# Designing a minibinder for a HEPN domain-containing protein

The target is a HEPN domain-containing protein: MHKERTKENIYDVCIAEGSYLPLSEFDENQIRDMIKLAFKDLETAKKLIKISTKDSDDWNAIYKLHYDALHTIAEALVRIDKIKIKTHECLFAYLCQKHSELEFNWEFFETIRSKRNRSTYYGESISKEQWKNVELQMNLYIKTLKNALEMQFASSPSFANSP

The starting binder is: QADRAARNERRRREIREQLKRLAEDVLEDTDFDDDGDGQQGPRYQEQLRELGQQVGRMLDRALREIDQ

A model of the two together, with the target as the first chain:
């Protein structure tokens, strides 16, 4: 049995491993392009949802497209903090610890990461039922991250002068 | 002092509106209707309750930070 893994424990481990690398700056245009691509992938997933039957293998792709979008948008947010994060686990621990105002749940992040890894590395296909169990919370997290990014851009020096 | 109270009231209104839009966007993107096998209702009710609780916690935290 594994030792208990809390968000604080993992965050401290990630610091000790050097998984949080400071950056001197971030590229706002690159961040905008990352977000744009993530939402294009979500539109593709929505099209698949509309045409996929219960027993289709498409639900695995739908799940992964949402997971990848969530991860990409989270990565974009963390770059505004001027930090590069080496792993998905450390990224999620950072969000739970340093962006606690977003109210992200560590156990949920562990669930979706574990299921994605089993699909990717062990070929376990993700079913429609498994997708439906996480769909609402995945969408909540994606929209929460998008909203947080929009607030950061509204606060940037390029928006300092309001007409 | 009066300006601070007015700014805080505007910030409260903006946060409530922002979180309302967030919840609406989540519901719009989530497909609650499917094959109708009779087991979807309890699942959706639990998930909707959890959505409301999480958005509520985000709201309570943001409002507390304004009031400090």
């Amino acid at each position: 049995m594994h030792k208990e893994r809390t968000k604080e424990n993992i965050y401290d481990v990630c610091i000790a491993e050097g998984s949080y690398l400071p950056l001197s700056e971030f590229d706002e245009n690159q961040i905008r392009d990352m977000i744009k691509l993530a939402f294009k992938d979500l539109e593709t997933a929505k099209k698949l949802i509309k045409i996929s039957t219960k027993d289709s293998d498409d639900w695995n792709a739908i799940y992964k497209l949402h997971y990848d979008a969530l991860h990409t948008i989270a990565e974009a947010l963390v770059r505004i903090d001027k930090i590069k994060i080496k792993t998905h686990e450390c990224l999620f621990a950072y969000l739970c610890q340093k962006h606690s105002e977003l109210e992200f749940n560590w156990e949920f992040f562990e669930t979706i990461r574990s299921k994605r890894n089993r699909s990717t590395y062990y070929g376990e296909s993700i079913s429609k039922e498994q997708w439906k169990n996480v769909e609402l919370q995945m969408n909540l997290y994606i929209k929460t991250l998008k909203n947080a990014l929009e607030m950061q851009f509204a606060s940037s020096p390029s928006f300092a002068n309001s007409p | 002092q009066a300006d601070r109270a007015a700014r805080n009231e505007r910030r409260r209104r903006e946060i409530r509106e922002q979180l309302k839009r967030l919840a609406e966007d989540v519901l719009e993107d989530t497909d609650f209707d499917d094959d109708g096998d009779g087991q979807q209702g309890p699942r959706y009710q639990e998930q909707l309750r959890e959505l409301g609780q999480q958005v509520g916690r985000m709201l309570d935290r943001a409002l507390r930070e304004i009031d400090q």

All structures and binding outcomes here are computer predictions, not measurements.

## The binder's two helices

The first round changes binder arginine 61 to lysine, and predicted binding stays about where it was. On the second helix, either side chain lies against target Glu101 and forms a salt bridge with Glu103, so the two appear interchangeable. The starting sequence remains the working design.

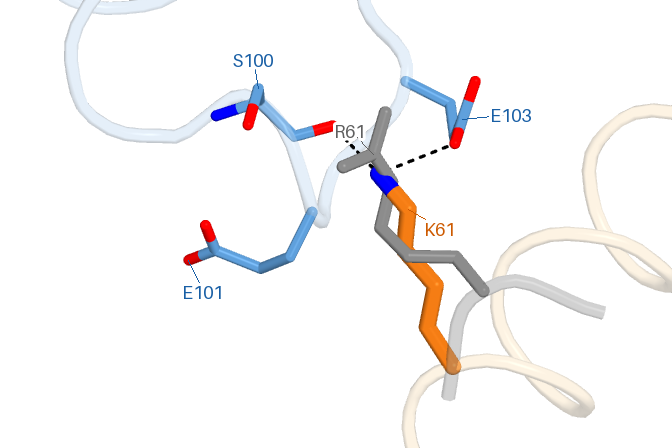
Arginine 61 (gray) to lysine (orange), with target Ser100, Glu101 and Glu103 in blue. Dashes in these pictures mark polar contacts in a single prediction; the text goes by what most predictions agree on, which may be fewer bonds.

Three edits are made together: leucine 22 to asparagine, glutamine 47 to lysine and leucine 48 to tyrosine. The predicted outcome is a steep decline. Beforehand, Leu22 on the first helix rests on target Lys143 and Thr144. On the second, Gln47 hydrogen-bonds to the backbone of target Lys132, and Leu48 grazes Leu136. The variant cannot be placed reliably on the target, and no single edit can be blamed.

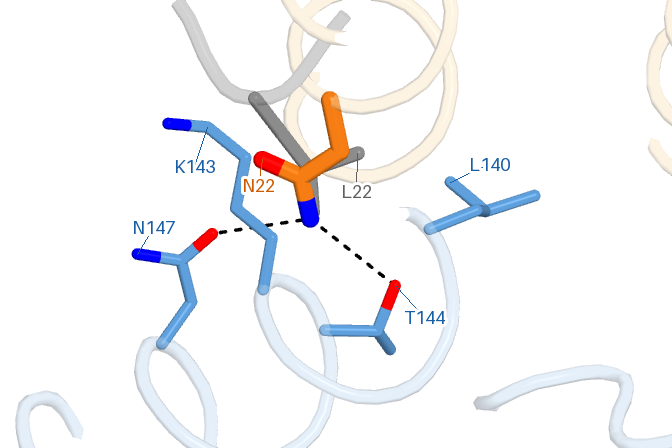
Leucine 22 to asparagine, near target Lys143, Thr144 and Asn147.

For the valine 26 to alanine variant, the computed result is a gain over the working design. Val26, on the first helix, touches target Leu136, Asn139, Leu140 and Lys143. Alanine keeps only Asn139 and Leu140, but binder Leu27 now reaches target Leu136, and Leu22 reaches Asn147. A smaller side chain probably lets the helix settle better. Ala26 is carried forward.

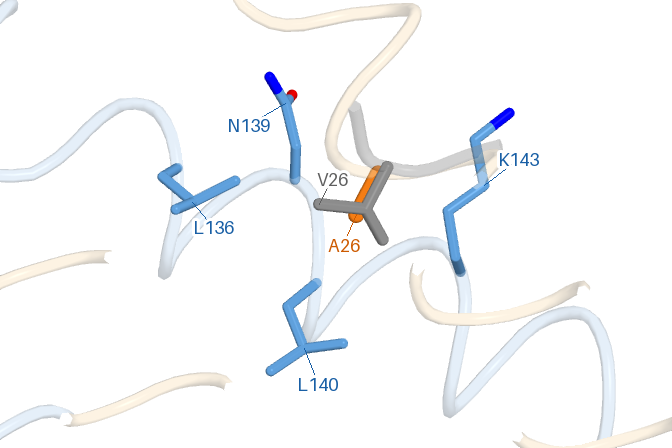
Valine 26 to alanine, facing target Leu136, Asn139, Leu140 and Lys143.

Carrying leucine 22 to serine, glutamine 47 to valine and glutamine 54 to tryptophan, the binder is predicted to interact far more weakly. The edits remove a hydrophobic side chain and two amides that hydrogen-bond to the target backbone, Gln54 doing so at target Leu102. Any of these losses could matter, and there is no trustworthy bound structure to distinguish them.

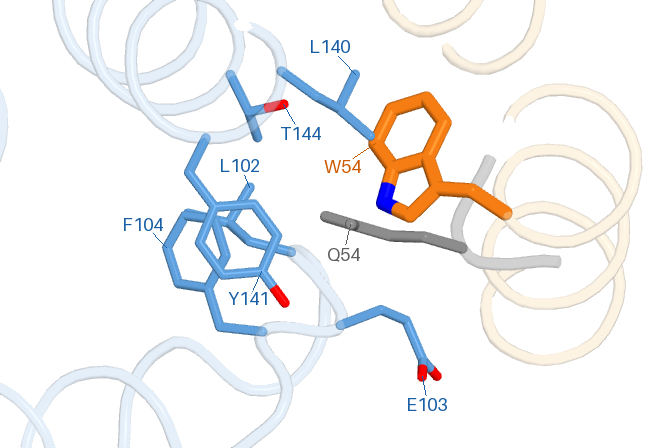
Glutamine 54 to tryptophan, near target Leu102, Glu103, Leu140 and Tyr141.

When it comes to alanine 26 to tyrosine, modelled binding gets much worse. Alanine fits against target Asn139 and Leu140, whereas the variant finds no convincing way to dock. The likely reason is that an aromatic ring has no room where the helices approach so closely.

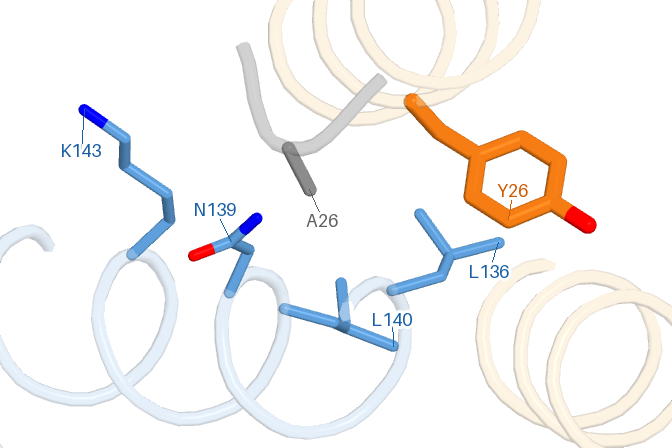
Alanine 26 to tyrosine, laid onto the earlier design's pose beside target Asn139 and Leu140.

## Around target Glu103 and Leu140

The next edit is glutamine 54 to histidine, and the predicted outcome is an improvement. From the second helix, histidine preserves the hydrogen bond to the backbone of target Leu102 and the contacts with Glu103, Leu140 and Tyr141, while adding Phe104. Its compact polar ring plausibly suits a site offering both backbone groups and aromatic neighbours. His54 joins Ala26 in the working design.

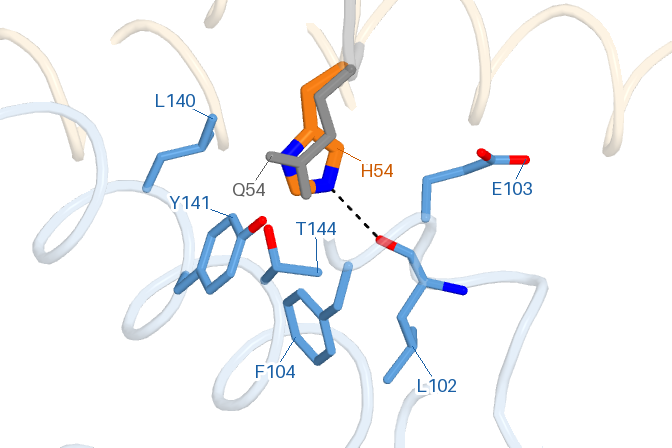
Glutamine 54 to histidine, among target Leu102, Glu103, Phe104, Leu140 and Tyr141.

Binding is next examined for aspartate 25 to valine, arginine 43 to lysine and arginine 61 to isoleucine, and the result is a large predicted loss. In the working design, Asp25 lies against target Lys143, while Arg43 and Arg61 form salt bridges with target Glu129 and Glu103. Poorer charge matching may contribute, but the variant's placement is uncertain and the edits cannot be separated.

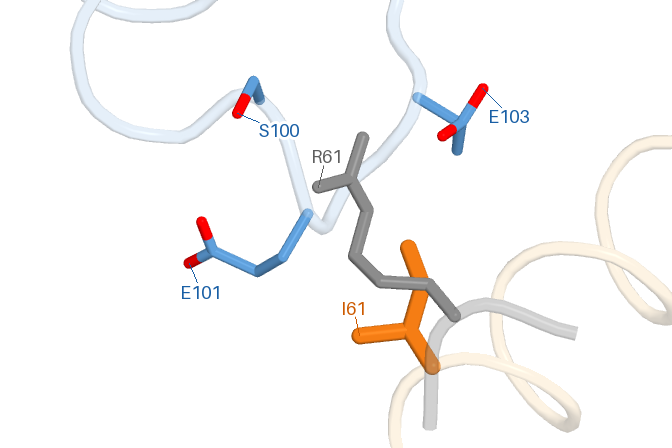
Arginine 61 to isoleucine, beside target Ser100, Glu101 and Glu103.

With histidine 54 to asparagine, the binder forms a weaker modelled interaction than the working design. Asparagine touches only target Leu140, giving up the Leu102 hydrogen bond and the contacts with Glu103, Phe104 and Tyr141. It seems too short to span the site, so His54 stays.

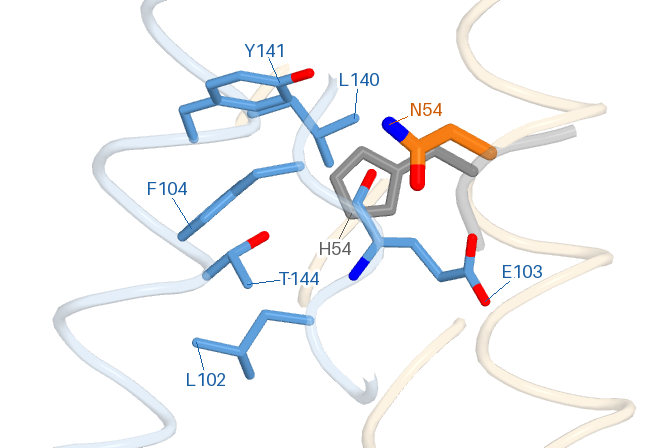
Histidine 54 to asparagine, with target Leu102, Phe104, Leu140 and Tyr141.

## The target helix at Leu136 and its flanks

With leucine 48 to isoleucine, predicted binding is essentially unchanged. Both side chains only skim target Leu136, so moving the branch point probably alters little at the interface. Leu48 is retained.

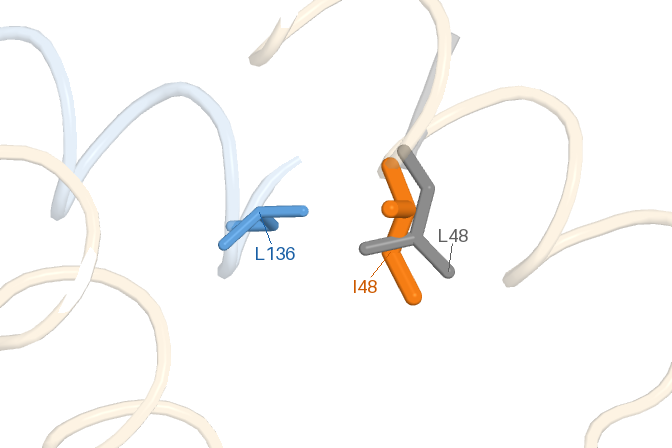
Leucine 48 to isoleucine, near target Leu136.

Another round changes alanine 26 to serine, and the computed outcome is no real change. Serine keeps the contact with target Leu140 and loses Asn139, while binder Tyr44 picks up target Lys132. Considered alongside valine and tyrosine, this suggests that size matters more than polarity here. The working design keeps alanine.

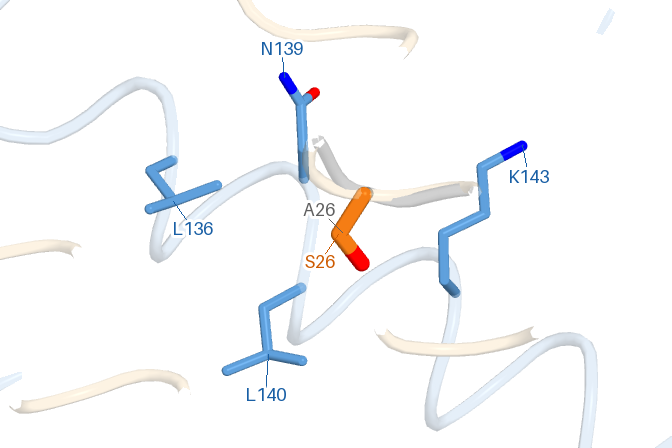
Alanine 26 to serine, facing target Asn139 and Leu140.

For arginine 61 to histidine, the prediction is rough parity with the working design. Histidine still touches target Glu101, but lacks arginine's salt bridge to Glu103 and its hydrogen bond to the Ser100 backbone. Those interactions apparently add little, as is common for polar contacts exposed to water. Arg61 stays.

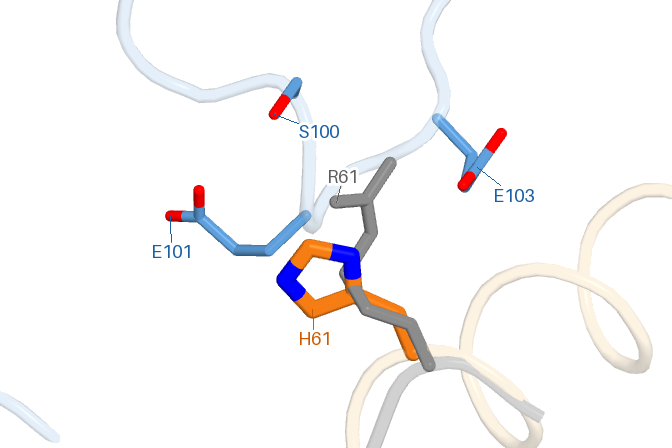
Arginine 61 to histidine, beside target Ser100, Glu101 and Glu103.

Carrying leucine 22 to asparagine alone, the binder is expected to hold the target more weakly. Asparagine remains against target Lys143 and Asn147 but no longer meets Thr144. A polar amide may be a poor substitute for a hydrophobic group lying along the carbon atoms of these side chains.

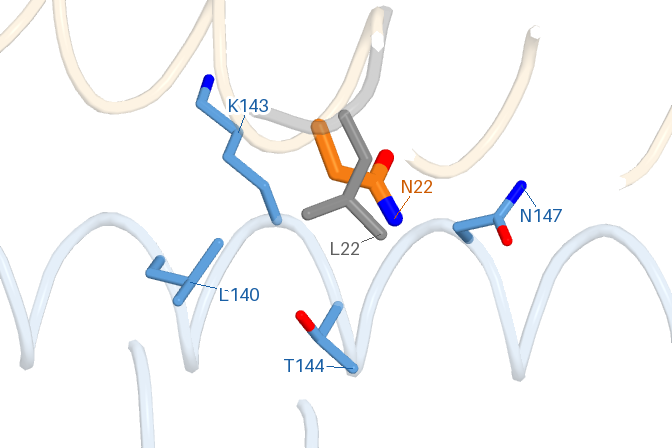
Leucine 22 to asparagine, with target Leu140, Lys143, Thr144 and Asn147.

As for leucine 27 to isoleucine, modelled binding holds about level. This first-helix residue largely withdraws from target Leu136, while binder Leu48 comes into contact with it, perhaps compensating. The edit is not kept.

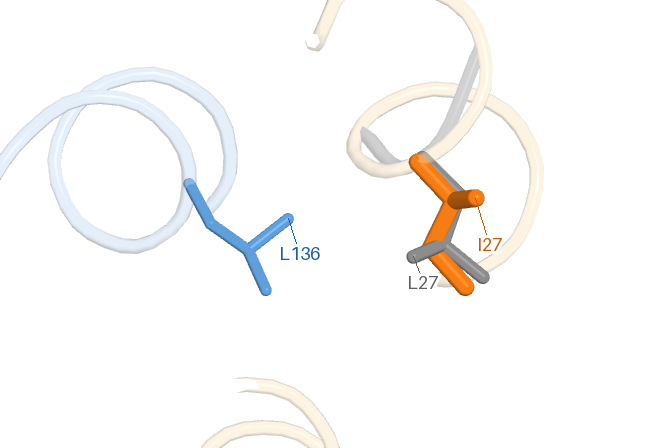
Leucine 27 to isoleucine, near target Leu136.

## From target Glu129 to Asn147

A round combines leucine 22 to phenylalanine, phenylalanine 32 to tyrosine and arginine 43 to glutamine. The predicted outcome is a sharp drop. Phe32, in the binder's loop, previously rests on target Leu136, and Arg43 pairs with target Glu129. Extra bulk at position 22, a new hydroxyl at 32 or the missing charge at 43 could each hurt, but no dependable complex emerges to show which.

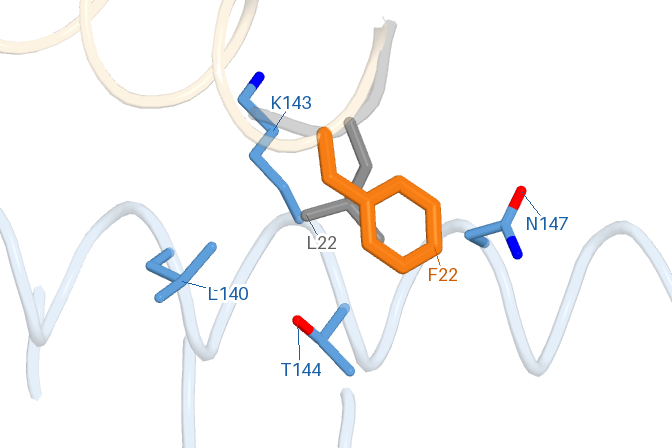
Leucine 22 to phenylalanine, near target Lys143, Thr144 and Asn147.

For alanine 26 to isoleucine, aspartate 35 to threonine and glutamine 47 to methionine, the computed result is a heavy loss. Ile26 meets target Leu140 and Lys143 but not Asn139, and along the same helix binder Gln18 lets go of target Asn147. Met47 still touches target Leu136 but lacks glutamine's hydrogen bonds to the backbone. Loop position 35 has no stable contact either way. Crowding at 26 would fit earlier rounds, though the lost hydrogen bonds may matter too.

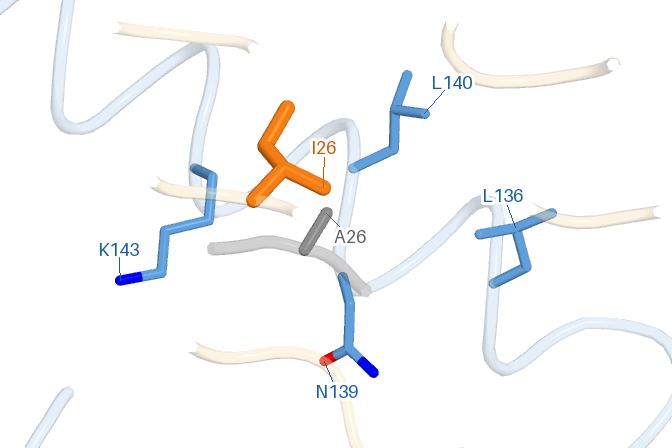
Alanine 26 to isoleucine, facing target Asn139, Leu140 and Lys143.

Carrying leucine 22 to valine, leucine 51 to alanine and arginine 61 to lysine, the binder forms a stronger predicted interaction than the working design. Val22 keeps target Lys143 and Asn147 and loses Thr144, just as asparagine does, which hints that asparagine's drawback is its polarity. Ala51, on the second helix, keeps target Leu136 but releases Leu140, which binder Val55 now touches. Lys61 preserves arginine's contacts, and binder His54 gains a hydrogen bond to the backbone of target Glu103. Smaller side chains may allow a closer fit, although no edit can be credited alone. All three are carried forward.

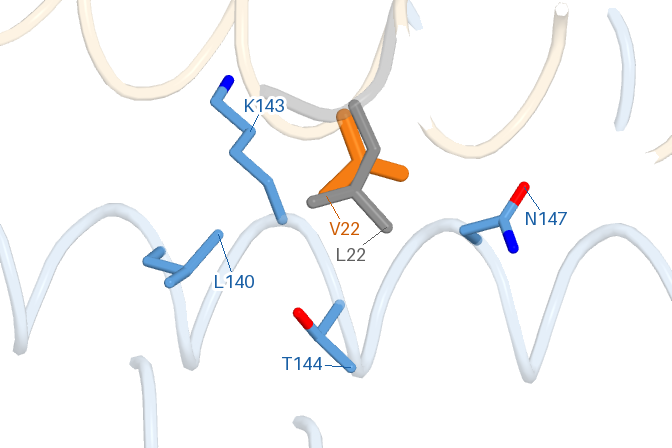
Leucine 22 to valine, with target Leu140, Lys143, Thr144 and Asn147.

## The whole interface

The best design overall carries Val22, Ala26, Ala51, His54 and Lys61. It is predicted to bind far better than the start, through a confidently modelled interface.

Its sequence is: QADRAARNERRRREIREQLKRVAEDALEDTDFDDDGDGQQGPRYQEQLREAGQHVGRMLDKALREIDQ

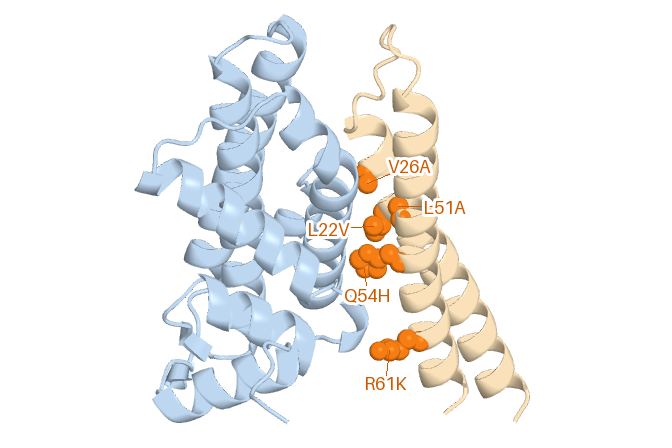
The final complex, with the target pale blue, the binder pale orange and side chains that differ from the start as orange spheres.

The predictions favor two binder helices fitted closely against the target's surface from Leu136 to Asn147. The clearest preferences are a small residue at binder position 26, alanine or serine, and histidine at 54, where it combines ring packing with hydrogen bonds to the target backbone. Position 22 appears to suit a modest aliphatic side chain, while alanine at 51 is supported only in combination.

Around this core, the best design retains salt bridges from binder Asp29 to target Lys46 and Lys143, from Arg43 to Glu129 and from Arg57 to Glu103, along with binder Gln47's hydrogen bond to the target backbone. None of these is tested alone. Binder positions 27 and 48 tolerate isoleucine, and 61 accepts lysine or histidine. The predictions argue against bulk at 26 and against asparagine at either 22 or 54.